The target is a response regulatory domain-containing protein from unclassified Acidobacteriota.

Target sequence: MDKKLPVLVVDDEESLLQVIREALEGYGYRVDTATNCRDALSQIRHTPYEMVILDLLLPDMNGFVLSQEIGRIRPRLKERILFISAVLFGQTTVDHLNAMGAGFLSKPFETTSLVQAVNRISGLTPTA

Starting binder: SLAEEAKGRAFYAIMMNIGAGIKALKIIKKGKGVSKKEMKEAKKLLKEHQKAIADNEKQIEEIEANE

This is the structural model for those sequences.
């Protein structure tokens, strides 16, 4: 049986969550969703995840702050976070963020770009 | 190192300002139900957050140029 862990997607836009879920499930990923930081943290405490996709703007806290708390609770997830955000900055900033280990995908994004990013990050621990 | 710590602080500031800037942008794009005062404040906040992002990005570029 496949022992791969699910992907958690955190975004307050439910229509976007559905699009992401359908895309990732179409590639064989199991997907859980959360619409706020507190729900995301509750799920992370109770379920091991392969990786987390999270919006920088969430209703209860900045998604980057959430990512730091995730890393504290589940240290193995520190390198397994993909941030999604509306574009406020140029490619140089995106490159700096990615060089610091933060996966980043600008909204709006192509479904293929999302899946490629998820494949790359989930492949960091190919065991089991 | 002091350079890595400074870059880390700059990246932290960028990420926090991105989140705040997106919040302001959502108000601006919503339009409906937003007062003139709220719209003006949101536009001011967006500009401030964009400036903070640019300033911190420049700081990172300067640090990296000396590496």
């Amino acid at each position: 049986m496949d022992k791969k862990l699910p992907v958690l997607v955190v975004d307050d836009e439910e229509s976007l969550l559905q699009v992401i879920r359908e895309a990732l499930e179409g590639y064989g990923y199991r997907v859980d969703t959360a619409t706020n930081c507190r729900d995301a943290l509750s799920q992370i405490r109770h379920t091991p995840y392969e990786m987390v996709i999270l919006d920088l703007l969430l209703p209860d806290m900045n998604g980057f702050v959430l990512s730091q708390e995730i890393g504290r609770i589940r240290p193995r997830l520190k390198e397994r976070i993909l941030f999604i955000s509306a574009v406020l900055f140029g490619q140089t900033t995106v490159d700096h963020l990615n060089a610091m280990g933060a996966g980043f995908l600008s909204k709006p994004f192509e479904t293929t770009s999302l899946v490629q990013a998820v494949n790359r990050i989930s492949g960091l621990t190919p065991t089991a | 190192s002091l350079a890595e710590e400074a870059k880390g602080r700059a990246f932290y500031a960028i990420m926090m300002n991105i989140g705040a800037g997106i919040k302001a942008l959502k108000i601006i794009k919503k339009g409906k139900g937003v007062s003139k005062k709220e719209m003006k404040e949101a536009k001011k906040l967006l500009k401030e957050h964009q400036k903070a992002i640019a300033d911190n990005e420049k700081q990172i570029e300067e640090i990296e140029a000396n590496e």

Nothing here has been measured in the lab: all structures and all effects on binding are a model's predictions.

In the starting binder, M15 on the first helix nestles among the target's L56, F64, F83 and L97, while E57 on the second touches T92 and hydrogen-bonds to T93. Which way does M15->Q + E57->Y shift affinity?

Prediction: Downward; affinity likely drops. The model cannot place this variant reliably. Glutamine may be too polar for that greasy pocket, and tyrosine removes the carboxylate at 57, so either could be responsible.

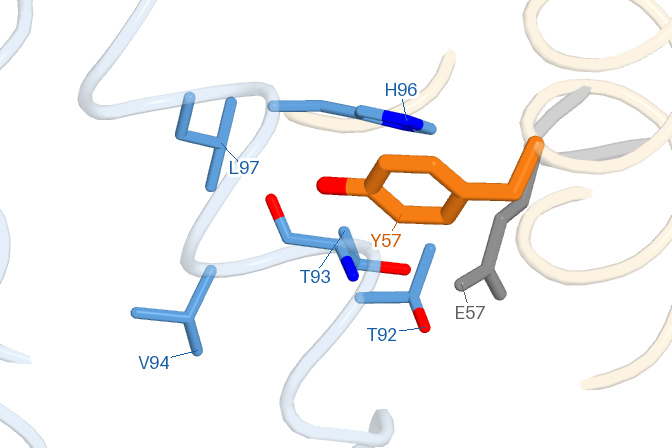
E57->Y laid onto the earlier design's pose near target T92, T93 and H96, with the old side chain gray, the new one orange and target residues blue. Here and below, any dashes link polar atoms that lie close in one sampled model; a bond that most other predictions lack is treated as absent in the text.

The binder's M16 rests against target F64 and V65, and its E61 only grazes T92 and H96. Would you expect M16->Y + E61->D to help it engage the target?

Prediction: No, engagement seems unaffected, and the starting design stays. Y16 keeps V65, trades F64 for N62 and hydrogen-bonds to N62 through its own backbone, while D61 just brushes H96. The gains and losses may simply balance.

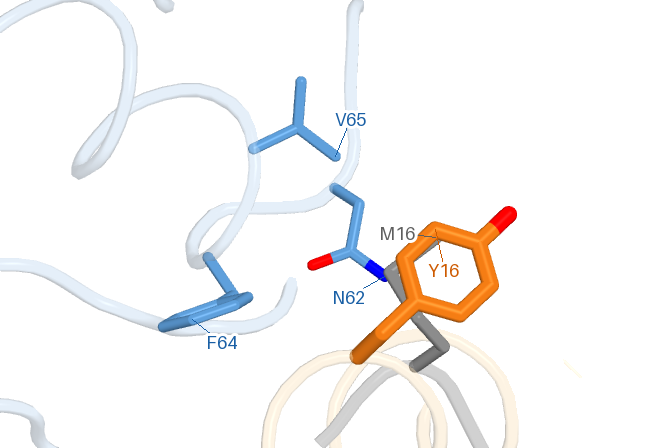
M16->Y beside target N62, F64 and V65.

Near the binder's M15 and its hydrophobic pocket, I18 leans on target L56 and F89. After M15->F + I18->M, how well does this binder bind?

Prediction: Probably less well than before. No trustworthy bound arrangement emerges. Both replacements are hydrophobic, which suggests that shape matters too: a rigid ring may not fit where methionine can bend.

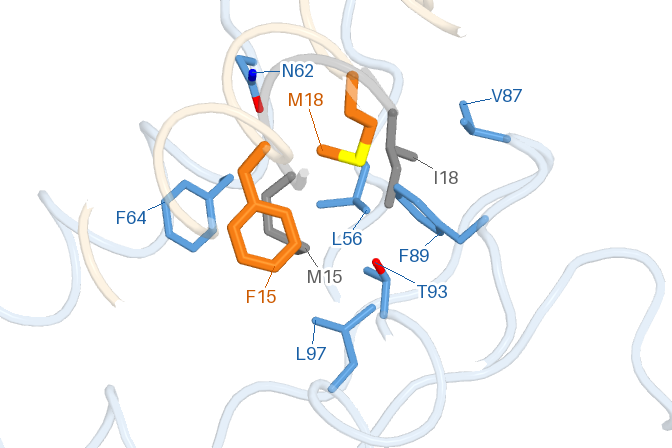
M15->F + I18->M among target L56, F64, F89 and L97.

The binder's F11 lies against target L97 and M100, one helical turn from M15, which also reaches L97. In which direction does F11->I + M15->W move affinity?

Prediction: Downward; it likely falls. The variant's position on the target is uncertain. Isoleucine may cover too little surface at 11, tryptophan may crowd the pocket at 15, or both.

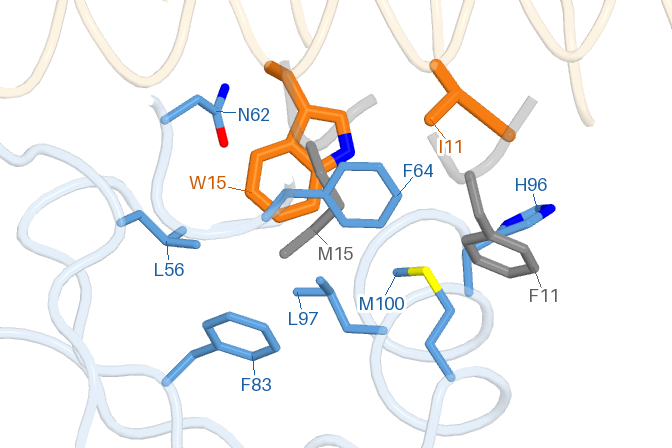
F11->I + M15->W near target L56, F64, L97 and M100.

The binder's I22 contacts target L57 and L88, while E61 sits at the fringe near T92. Should I22->R + E61->P help the binder engage?

Prediction: No, it should hinder engagement. The model finds no convincing complex. Arginine may be too long for the space at 22, and proline, lacking a backbone NH, could disrupt the second helix.

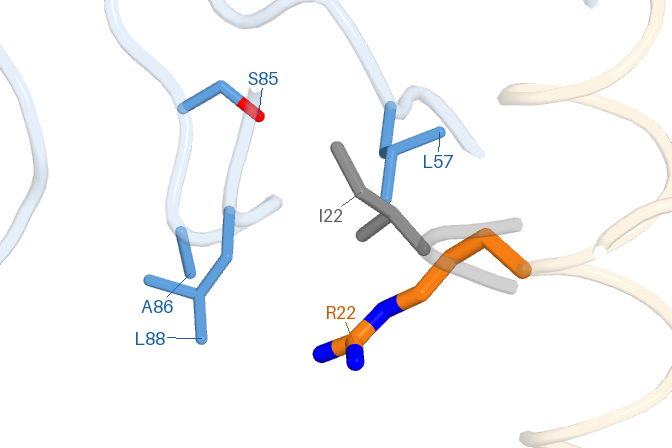
I22->R near target L57, S85, A86 and L88.

R9 and A10, on the binder's first helix, make no lasting contact with the target. How well does it bind after R9->E + A10->L?

Prediction: Probably better than before, making this the best design so far. Neither new residue holds on to the target, but other contacts shift. Binder I14 gains T93, L25 gains A86, and I22 swaps L88 for V87, while M15 loses F83 and E57 loses its packing against T93. The contacts offer no clear explanation, though the substitutions might alter how the helix sits.

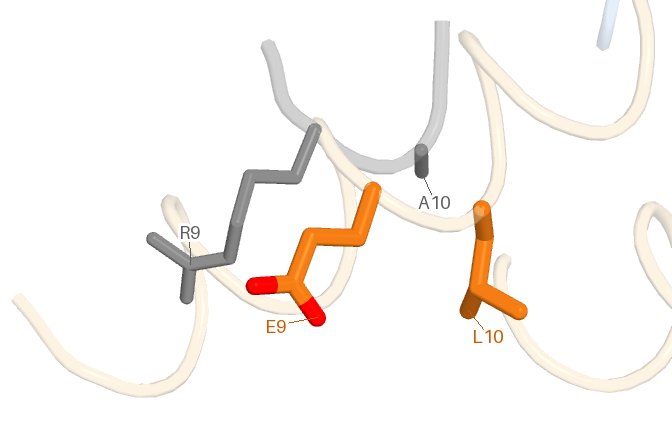
R9->E + A10->L, with no target residue close enough to be drawn.

With E9 and L10 carried forward, the binder's F11 touches target F64, H96, L97 and M100, and G19 skims L56, L57 and N62. Which way does F11->D + G19->S push affinity?

Prediction: Downward; affinity likely drops sharply. The model no longer settles on a binding position. Aspartate puts a charge on a largely hydrophobic patch, and serine adds a side chain where there may be little room.

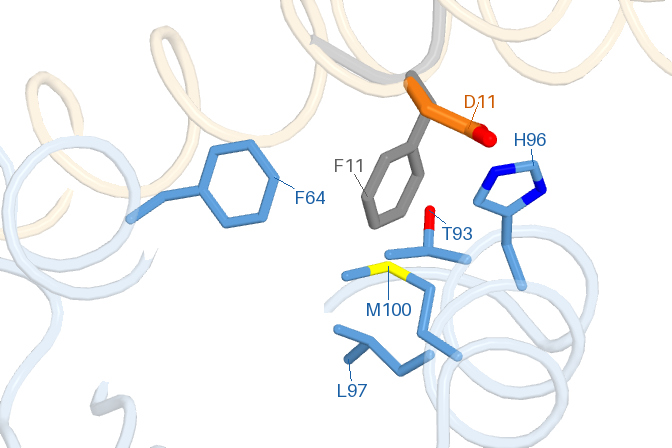
F11->D laid onto the earlier design's pose, near target F64, H96, L97 and M100.

The binder's M15 now touches target L56 and F64, with its backbone hydrogen-bonded to N62, and E61 hydrogen-bonds to T92. Would you expect M15->F + E61->I to improve engagement?

Prediction: No, it should hinder engagement severely. No dependable pose comes out. Phenylalanine at 15 again appears in a weaker variant, consistent with a poor fit, but isoleucine also gives up any side-chain hydrogen bond at 61.

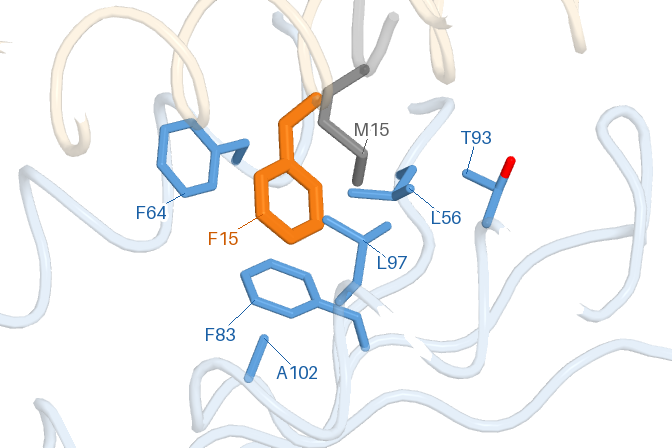
M15->F among target L56, F64, F83 and L97.

The binder's I18 sits against target L56 and F89, and E61 both touches and hydrogen-bonds to T92. After I18->T + E61->R, how well does it bind?

Prediction: Probably better than before, so both substitutions join the best design so far. T18 and R61 keep their predecessors' partners. Binder Y12 gains V65 and I14 gains F89, while I22 moves from S85 and V87 to L88, and L25 leaves A86. Threonine preserves isoleucine's branching, and arginine's reach may suit T92, but neither can be credited alone.

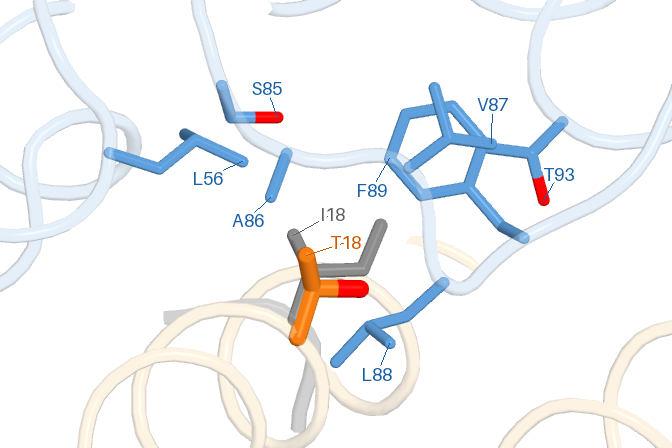
I18->T near target L56, V87 and F89.

In this design, the binder's F11 spans target F64, T93, H96, L97 and M100, while G19 lightly meets L57 and N62. In which direction does F11->I + G19->T shift affinity?

Prediction: Downward; a large drop is likely. The modelled placement becomes unreliable. As with aspartate and serine earlier, the pair removes a broad ring and fills the space beside a glycine, and either change could keep the helix from seating.

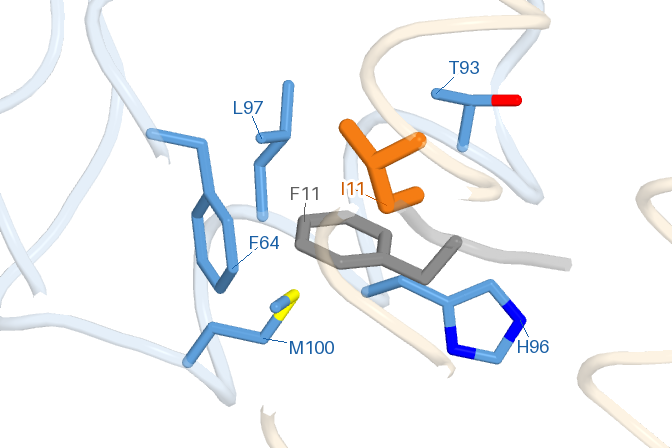
F11->I near target F64, T93, H96, L97 and M100.

The binder's T18 contacts target L56 and F89, and I22 rests on L57, A86 and L88. Would you expect T18->I + I22->D to help engagement?

Prediction: Yes, it should help, and this becomes the best design so far. The restored I18 keeps L56 and F89. D22 touches L57, S85, A86 and V87 and hydrogen-bonds to the backbone of A86 and V87. Binder M15 gains L97, L25 regains A86 and K26 forms a salt bridge with D12, while I14 loses F89 and I53 loses L88.

A short carboxylate is well suited to accepting hydrogen bonds from a loop's backbone, which may outweigh the like charge of target D55 nearby. Still, the return to isoleucine could share the credit.

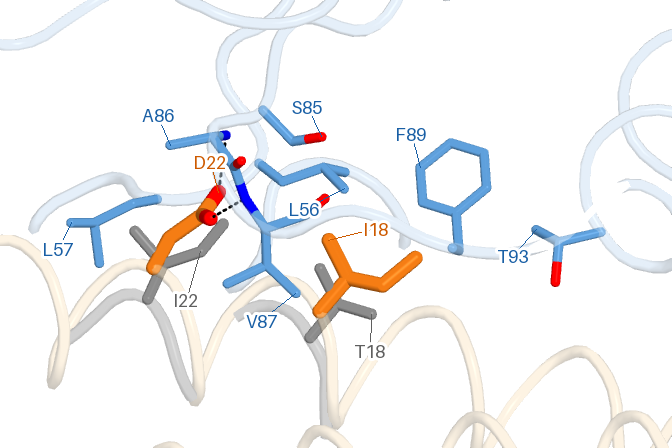
T18->I + I22->D near target L56, L57, A86, V87 and F89.

The binder now has I18 against target L56 and F89, and D22 bonded to the backbone of A86 and V87. How well does it bind after I18->F + D22->Y?

Prediction: Probably far less well than before. F18 spreads to L57, N62 and V87, but Y22 touches only L57. Binder I14 and M15 pick up F89, while I14 loses T93, M16 loses N62 and K23 loses L57. The extra hydrophobic contact apparently cannot make up for the lost hydrogen bonds and the shifted helix.

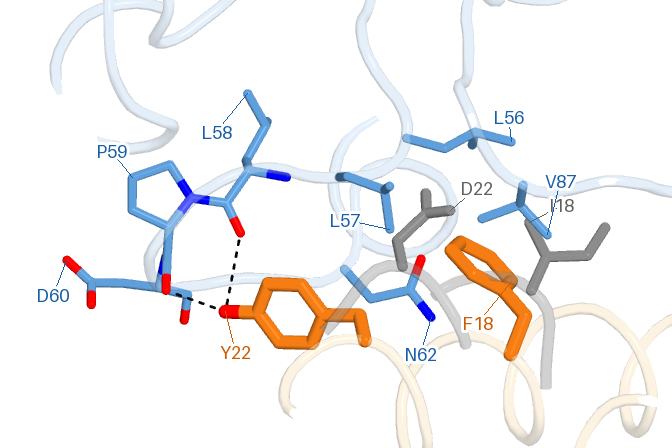
I18->F + D22->Y, with the old binder laid onto the new pose, near target L56, L57, N62 and V87.

In the best design so far, the binder's F11 covers target F64, H96, L97 and M100, and I18 meets L56 and F89. Which way does F11->E + I18->M move affinity?

Prediction: Downward; affinity likely falls steeply. E11 retains only M100, while M18 keeps its partners and reaches F104. Binder M15 gains F83, but I14 loses T93, M16 loses F64 and D22 loses packing against A86. Stripping the ring from its hydrophobic patch is a plausible cause, though M18 may contribute.

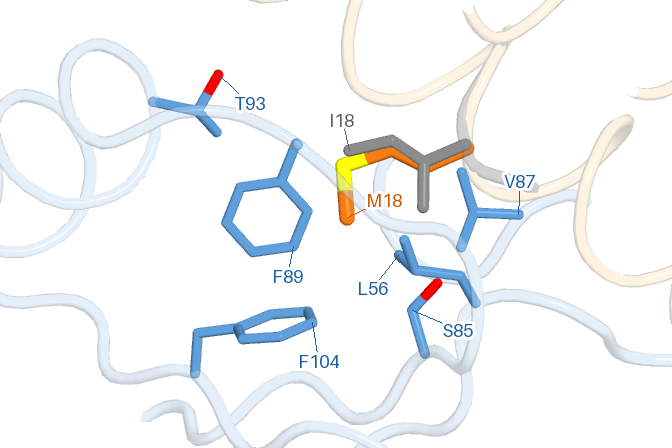
I18->M near target L56, F89 and F104.

The binder's I53, on the second helix, just brushes target V87, L88 and F89, beside where I18 meets L56 and F89. Should I18->V + I53->A help the binder engage?

Prediction: No, it should hinder engagement greatly. V18 keeps both partners and adds V87, while A53 loses steady contact. Binder M15 gains F89 and M16 loses F64. These modest changes do not explain so large a drop. Since the similarly small threonine was tolerated at 18, the loss of I53, or both trims together, may be to blame.

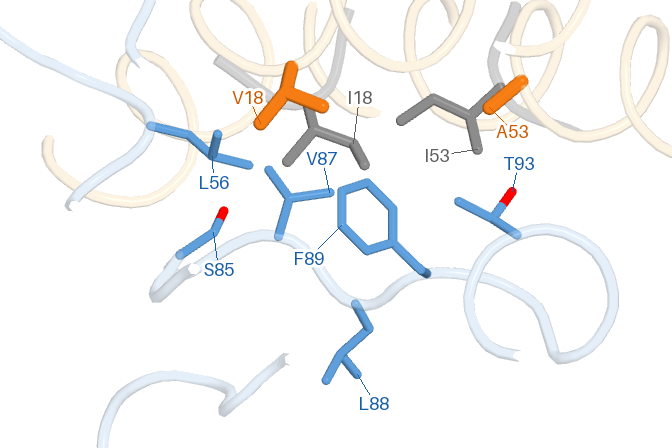
I18->V + I53->A near target L56, V87, L88 and F89.

The binder's I14 touches target T93, and I53 lies at the edge of the V87 to F89 loop. After I14->L + I53->A, how well does it bind?

Prediction: Probably less well than before. L14 keeps T93, binder F11 also reaches it, and M15 gains F83, but A53 again falls out of contact. Alanine at 53 is common to this variant and the previous one, hinting that I53 matters more than its light touch suggests.

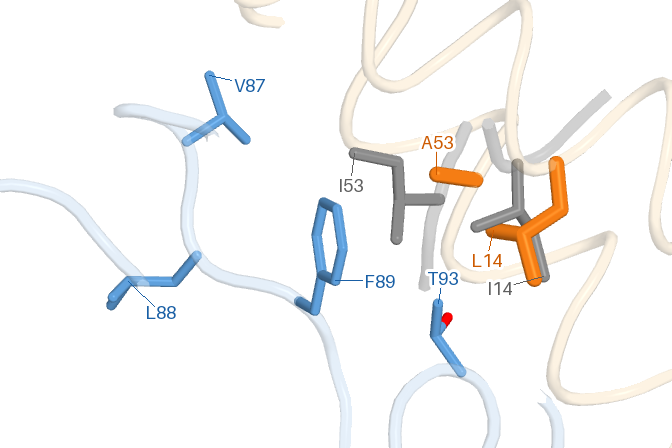
I14->L + I53->A near target V87, L88, F89 and T93.

The binder's F11 and M15 share target F64 and L97, with F11 also reaching H96 and M100, and M15 reaching L56. In which direction does F11->M + M15->V shift affinity?

Prediction: Downward; affinity likely drops a long way. The model cannot dock the variant with any certainty. Both positions stay hydrophobic, but methionine lacks the flat ring and valine is probably too short to fill the pocket.

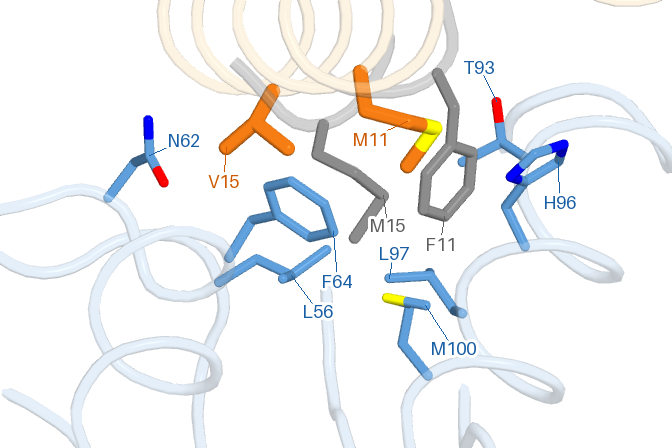
F11->M + M15->V among target L56, F64, H96, L97 and M100.

The best design overall carries R9->E + A10->L + I22->D + E61->R, with isoleucine restored at 18. It is predicted to bind far better than the starting binder, and its interface is modelled with confidence.

Final binder: SLAEEAKGELFYAIMMNIGAGDKALKIIKKGKGVSKKEMKEAKKLLKEHQKAIADNEKQIREIEANE

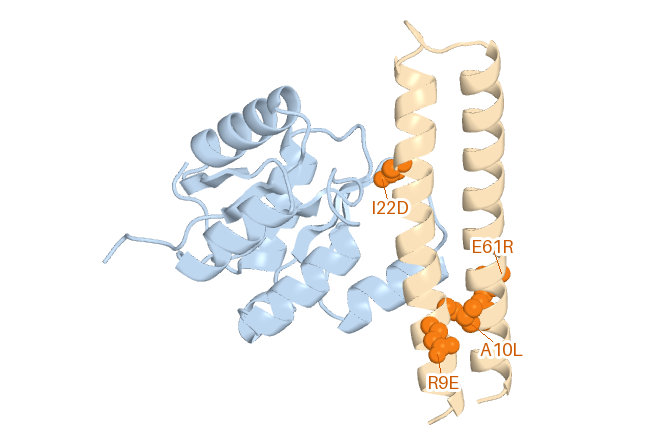
The whole final complex, with the target pale blue, the binder pale orange and side chains that differ from the start as orange spheres.

The predictions favor a binder whose first helix covers the target's hydrophobic surface at L56, F64, F89, L97 and M100. That means an aromatic ring at binder position 11, a slender, flexible methionine at 15, and a branched isoleucine or threonine at 18, flanked by Y12, I14 and M16. At the loops, they favor aspartate at 22 to bond with the backbone of target A86 and V87, and K26 to pair with target D12. On the second helix, E57, R61 and E64 supply hydrogen bonds to target G90, T92, T93 and H96. E9 and L10 are favored as a pair, despite making no steady contact.

The predictions argue against replacing the binder's F11 or M15, even with other hydrophobic residues, and against adding a side chain at G19, trimming I53, putting a large residue at 22, or using proline or isoleucine at 61. Every substitution was tested alongside another, so these preferences remain inferences from pairs.